User: I have a DUF4276 family protein from Pseudomonadota as the target, and an 80-residue minibinder.

Target sequence: MVRLVCQELESWYIADLNALALAFPECKIDTPALRKRFAQPDSWKKPSAELERLIPAFQKRSGARLMADRLREEDSRSPSFRAFVNGVRRLAHELGYQAPA

Starting design: MTEEELIKKAIRLIAENLIEFGLEVSDDDDEDDEEGLIAFGKDAKALPDEVIDGLKGLVKENMSGDNEDRFVSAVDKLRQ

Structure prediction before any mutation:
Amino acid sequence: MVRLVCQELESWYIADLNALALAFPECKIDTPALRKRFAQPDSWKKPSAELERLIPAFQKRSGARLMADRLREEDSRSPSFRAFVNGVRRLAHELGYQAPA
Amino acid sequence: MTEEELIKKAIRLIAENLIEFGLEVSDDDDEDDEEGLIAFGKDAKALPDEVIDGLKGLVKENMSGDNEDRFVSAVDKLRQ
């Protein structure tokens, strides 16, 4: 069985360049070159270091809040993010929370 | 609480573990930041133990051990 593991939370950020572009609109982040570089975001060992290099304004606290509101399953290239969201969806169902539709 | 609301709260809690409990080390006295920091802690305290246990398992499955240890430590401190 293949285990989907990311090493840092920032793997989820580089997986969703649309969300990064919305959070940091002064940075030209959503480009074809970067989409190619981050095609397998969960395989990066230090995505935080690359993210901080690309976006000097990135700060852990404010960046996390900006990205938490903008990360979307349908835009993400991270298998671990999608697995996490599906896991939370299953957890919500098991605990009796109402699905929206 | 809806499924969609739980997903958003879960993502926020994961993001919080990278700030550490360092929400208490914010030297900014800005009123906007203070309100955000208070809301952050309330989500961690308000979630049921079963939700928290499930999220810990999901973090372990989807992230490295460093992030798991930080998430567990941060959430446990916020829920005291």

How does the binder sit?

Reply: The structures and binding effects discussed here are all computed, not measured. The binder's first and third helices cover a hydrophobic surface including target W12, F81, F84, V88 and Y97. Binder N62 and S64 form backbone hydrogen bonds with target C6, while binder D28 and D33 make salt bridges with target R61.

User: Does L18V+V51I weaken or strengthen the binder's grip?

Reply: Neither; the predicted grip is essentially unchanged, so the starting design remains the running best. In the first helix, V18 touches target L9 as leucine does. In the third, I51 keeps target L95 and Y97 and reaches L91 too. These conservative swaps seem to preserve the packing without improving it.

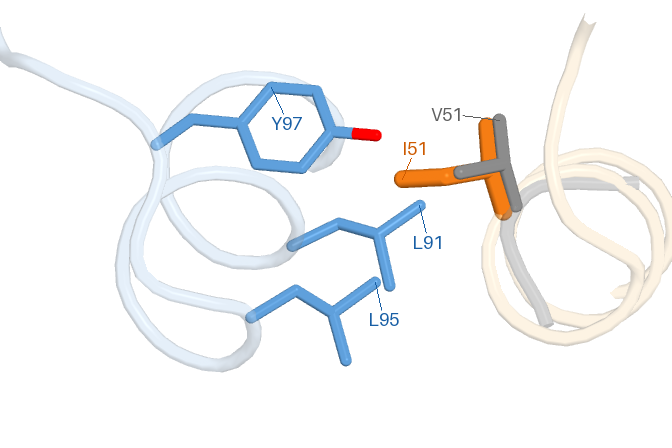
V51I beside target L91, L95 and Y97, with the old side chain gray, the new one orange and target residues blue. Throughout, dashed lines are the polar contacts of just the one model drawn; a bond that most other predictions lack is treated as absent in the text.

User: L18K: good idea or bad idea for binding?

Reply: Neither, really. Predicted binding holds steady, and the mutation is dropped. Lysine still rests against target L9, probably through the hydrocarbon part of its side chain. With valine also tolerated, this position does not appear to need leucine.

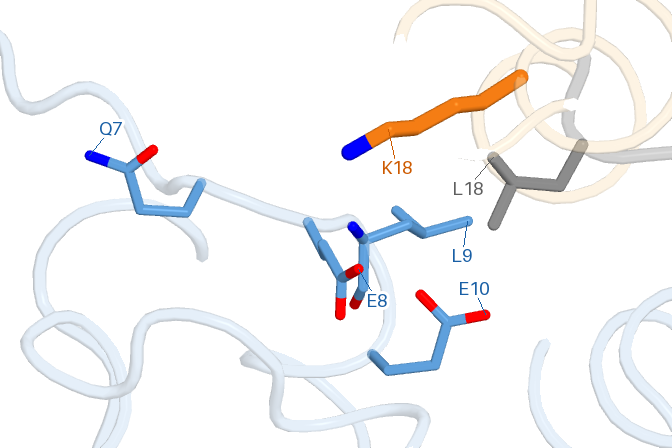
L18K with target Q7, E8, L9 and E10.

User: What does I14K+L58F do to binding?

Reply: Predicted binding becomes far weaker, and the variant cannot be placed reliably on the target. In the running best, binder I14 contacts target W12 and F84, and binder L58 contacts target F84, G87 and V88. Burying a charge at the first site or a bulky ring at the second could each be costly, but this trial cannot separate them.

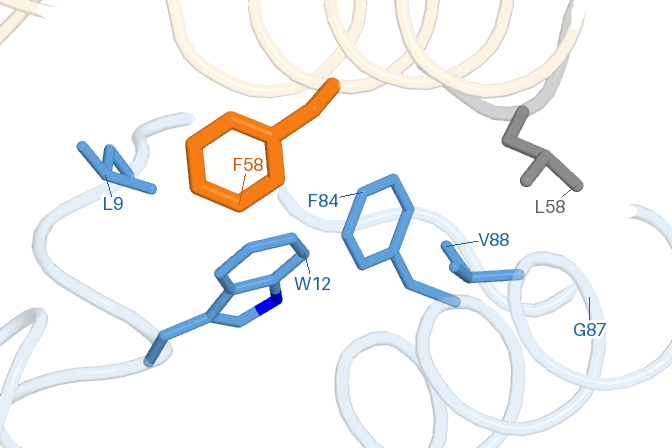
L58F laid onto the earlier design's pose, with target L9, W12, F84, G87 and V88.

User: Is the binder worse after I19A than the running best?

Reply: No, it is predicted to bind better, and becomes the running best. Isoleucine in the first helix lies against target K60 and R61; alanine keeps only K60. Elsewhere, binder R12 gains contact with target A68. A smaller side chain may suit these long, charged neighbours, though the contacts alone do not explain the gain.

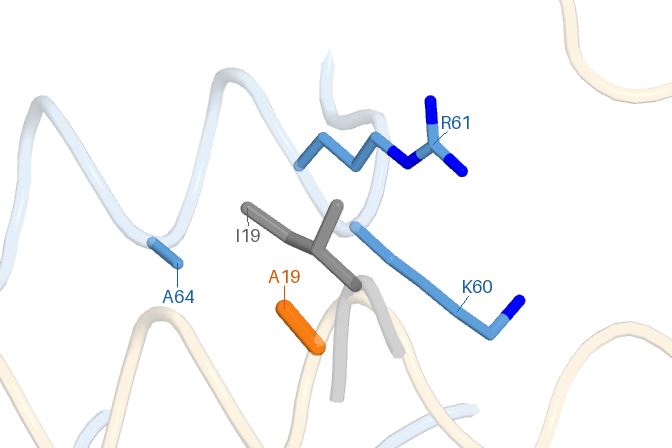
I19A with target K60, R61 and A64.

User: Does G54L loosen or tighten the grip?

Reply: It loosens the predicted grip greatly, so glycine stays. G54, in the third helix, only grazes target L91, whereas leucine presses against it. The likely problem is space: glycine lets a helix approach closely, and a large side chain may crowd that fit.

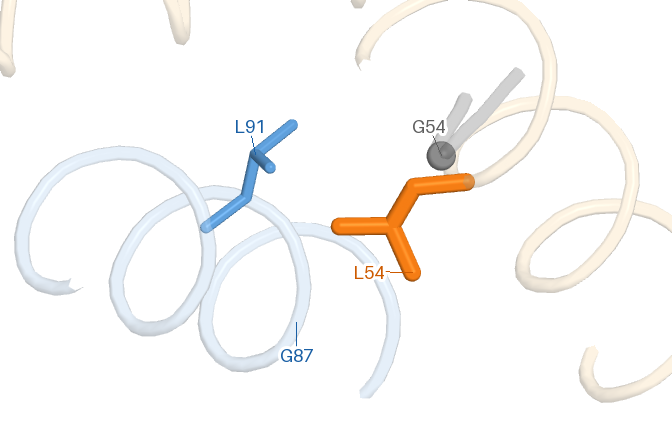
G54L with target G87 and L91.

User: Is I11L+L55V a good or bad idea?

Reply: A bad idea by the prediction; binding drops and neither is kept. Binder I11 contacts target A68 and F81, while leucine shifts to W12, F81 and F84. Binder position 55 still touches target F84 as valine, and binder E3 loses its salt bridge with target R89. Altered core shape may be responsible, through either mutation.

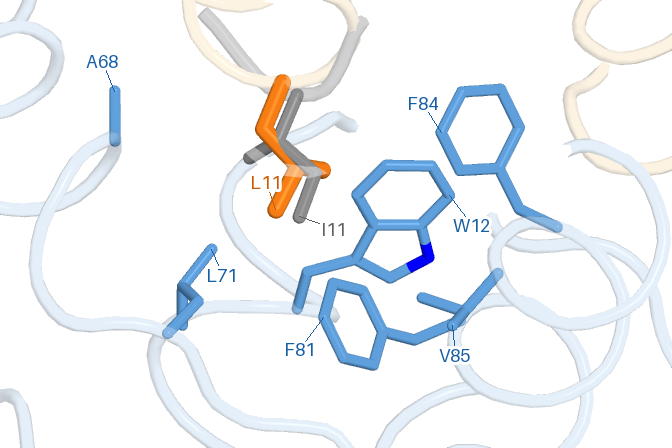
I11L with target W12, A68, L71, F81, F84 and V85.

User: What consequence does E16Y+D30T have?

Reply: Predicted binding becomes stronger, and both join the running best. E16, in the first helix, hardly reaches target A64 and R65, but tyrosine settles against A64 and A68. Those small alanines plausibly leave room for a ring. Binder loop position 30 has no lasting target contact either way, though its contribution cannot be excluded.

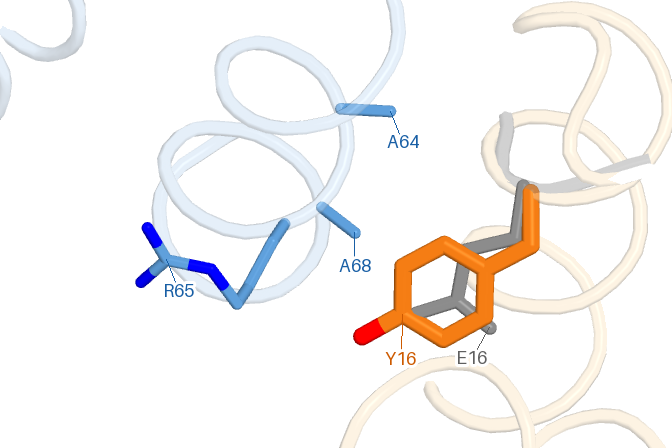
E16Y with target A64, R65 and A68.

User: Does M1I+L58I make a worse binder than the running best?

Reply: Yes, it is predicted to bind worse and is set aside. The binder's first residue still touches target Y97. I58 keeps target F84, G87 and V88 and adds L91, while binder N62 loses target F84. Isoleucine's branching near the backbone may disturb the third helix's fit, although M1I could also matter.

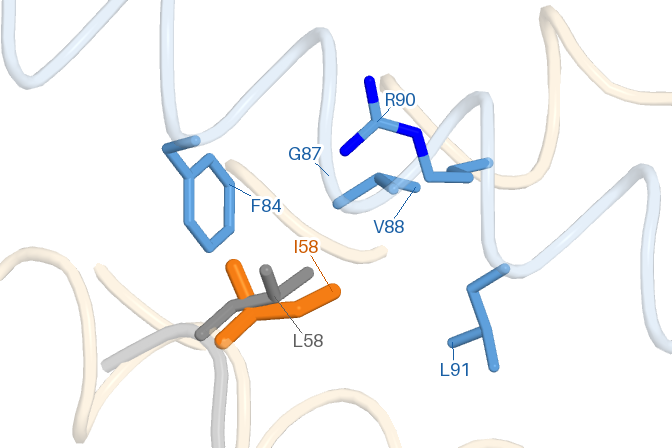
L58I with target F84, G87, V88, R90 and L91.

User: Does R12P+L55V weaken or strengthen the hold?

Reply: It weakens the predicted hold, so the running best stands. Binder R12 forms a salt bridge with target D69; proline gives that up and touches A68. Proline also tends to distort the middle of a helix. Binder L55 skims target F84, V88 and L91, and valine skims only L91. L55V has now featured in two setbacks, but never alone.

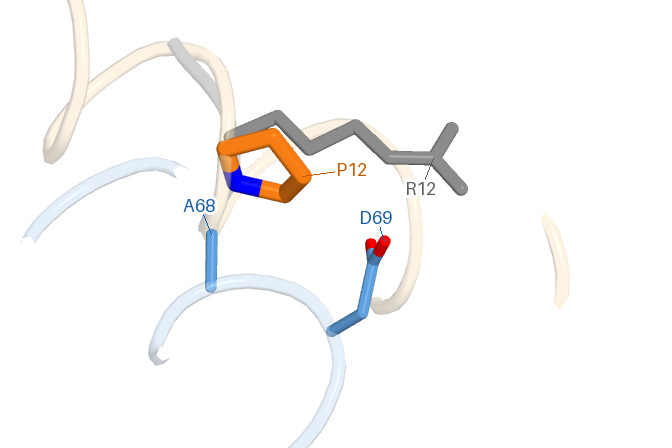
R12P with target A68 and D69.

User: P48T+E61I: good or bad for binding?

Reply: Very bad, as predicted binding falls sharply and no dependable placement emerges. Neither is kept. Binder P48, in a loop, only brushes target Y97, and binder E61, in the third helix, brushes target R3, V5 and R90. Such light contacts do not explain the result. Losing proline's rigidity or an acid near arginines might.

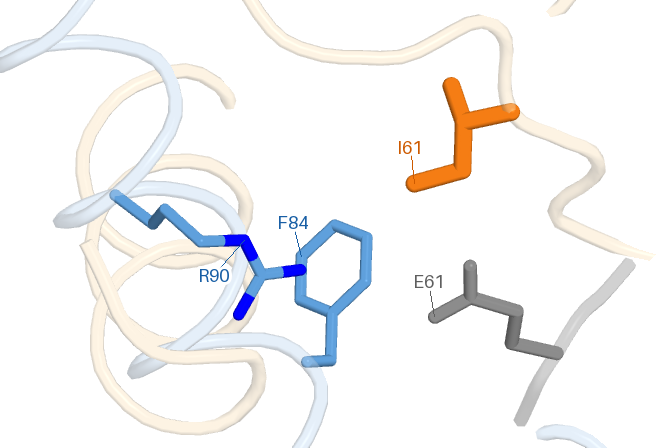
E61I laid onto the earlier design's pose, with target F84 and R90.

User: How does E3P+N67M affect binding?

Reply: Binding is predicted to strengthen, making this the running best. Binder position 3 gives up a salt bridge with target R89 and a backbone hydrogen bond with Q98, and proline nestles against A92, Y97 and Q98. Proline is generally comfortable at the start of a helix. In the fourth helix, N67's hydrogen bond to the target Q7 backbone gives way to methionine lying along C6, Q7, E8 and L9. Both trade polar bonds for packing, and either could supply the gain.

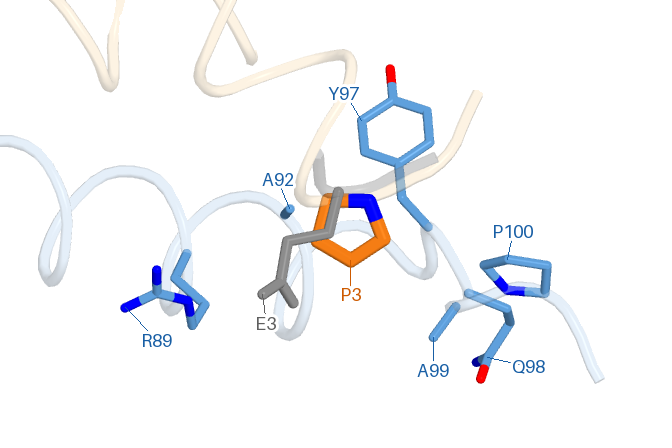
E3P with target R89, A92, Y97, Q98, A99 and P100.

User: Is the binder worse with K8R+I14V?

Reply: No, it is predicted to bind better, and both are carried forward. Binder K8 has no consistent partner, whereas arginine hydrogen bonds to the backbone of target A68 and L71 and touches D69. Its broad tip is well suited to bridging backbone oxygens. Binder V14 retains target W12 and F84, and binder F40 gains target R65 and A68. The new bonds are a plausible cause, but neither mutation is tested alone.

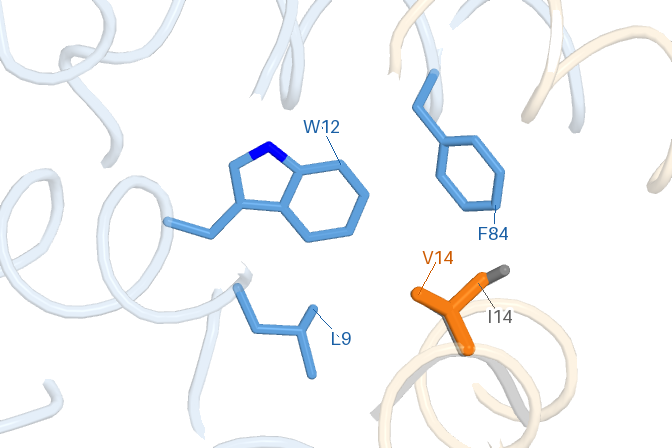
I14V with target L9, W12 and F84.

User: Does A10V strengthen or weaken the grip?

Reply: It weakens the predicted grip, so alanine stays. Both residues contact target F84 and V88 from the first helix. With valine, binder E31 loses a hydrogen bond to target S62, and binder F40 loses target R65 and A68. The extra bulk probably crowds an already filled spot.

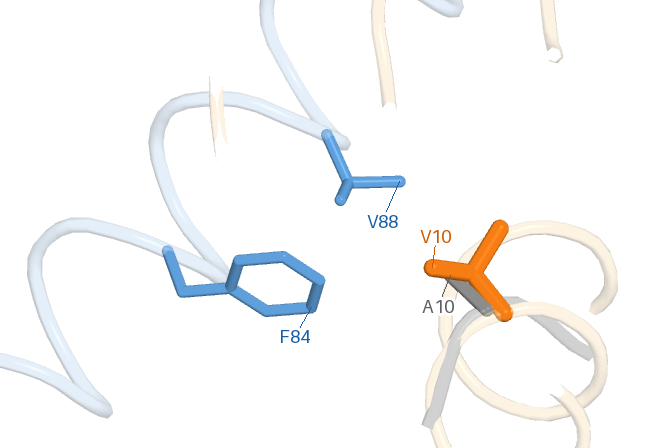
A10V with target F84 and V88.

User: Is E50Q a good or bad idea?

Reply: Neither; predicted binding holds steady and the running best is unchanged. Glutamine in the third helix touches target L95 just as glutamate does, so the charge seems unimportant. The same E31 and F40 contacts vanish here too, suggesting that their loss alone does not explain A10V.

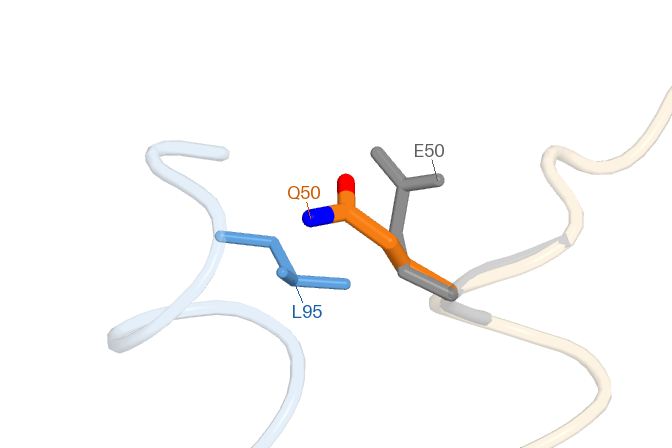
E50Q with target L95.

User: What follows for binding from L6I+L18D?

Reply: Predicted binding becomes weaker, and the pair is discarded. Binder L6 spans target V88, A92 and Y97, but isoleucine keeps only Y97. Binder D18 still touches target L9, while placing a negative charge near target E10. Lost packing and repulsion are both plausible, and repulsion would fit the tolerance of valine and lysine there.

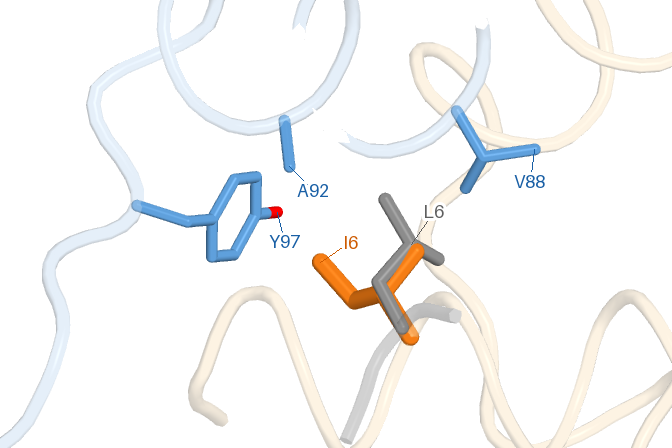
L6I with target V88, A92 and Y97.

User: Is G22N+N62M worse than the running best?

Reply: Yes, it is predicted to bind far worse, and is not kept. Binder G22, in a loop, makes a backbone hydrogen bond to target K46; asparagine loses it and touches K60. Binder N62 hydrogen bonds to target R3 and the C6 backbone, but methionine retains only its packing against A83 and F84. Binder S64 also loses its bond to target C6. Dismantling these polar anchors probably hurts, though the blame cannot be divided.

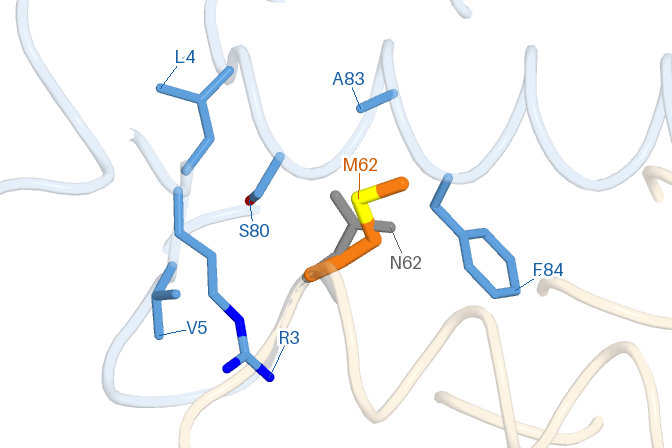
N62M with target R3, L4, V5, S80, A83 and F84.

User: Does A19G+N62Y loosen or tighten the hold?

Reply: It loosens the predicted hold, so neither is adopted. Binder position 19 stays in faint contact around target K60 and R61, but glycine can destabilize a helix. Binder Y62 keeps the backbone bond to target C6 and the packing on A83 and F84, yet loses R3. Both replacements of N62 lose that bond, which suggests it is useful, although each comes with another mutation.

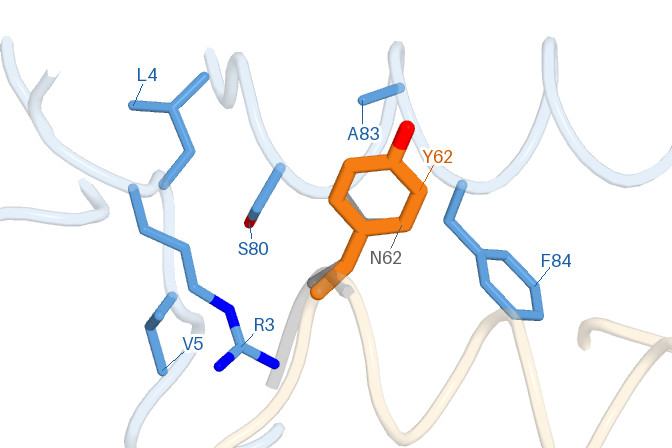
N62Y with target R3, L4, V5, S80, A83 and F84.

User: Which design is best overall?

Reply: The one carrying E3P+K8R+I14V+E16Y+I19A+D30T+N67M. It is predicted to bind far better than the start, with a confidently modelled interface.

Its sequence: MTPEELIRKAIRLVAYNLAEFGLEVSDDDTEDDEEGLIAFGKDAKALPDEVIDGLKGLVKENMSGDMEDRFVSAVDKLRQ

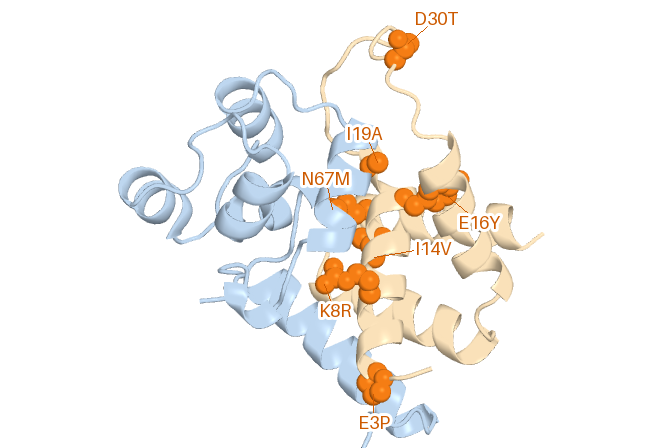
The whole final complex, with the target pale blue, the binder pale orange and side chains that differ from the start as orange spheres.

User: What does this target want from a binder?

Reply: The predictions favor a closely fitted hydrophobic core. Binder L6, I7, A10, I11, V14 and L58 cover target W12, F81, F84, V88 and their neighbours. They favor small residues at binder positions 10, 19 and 54: alanine, alanine and glycine.

Around that core, they favor binder R8 reaching the target backbone at A68 and L71, R12 pairing with target D69, G22 bonding to target K46, and N62 and S64 holding target C6. Binder P3 and M67 supply packing at the edges. Y16 also belongs to a favorable pair, though its contacts do not persist in the final model. Binder positions 18, 50 and 51 allow some variation.

The predictions argue most directly against bulk at binder positions 10 and 54. Paired mutations also caution against a buried charge at 14, an acid at 18, proline at 12, reshaping 6, 11, 55 or 58, and replacing P48, E61 or N62.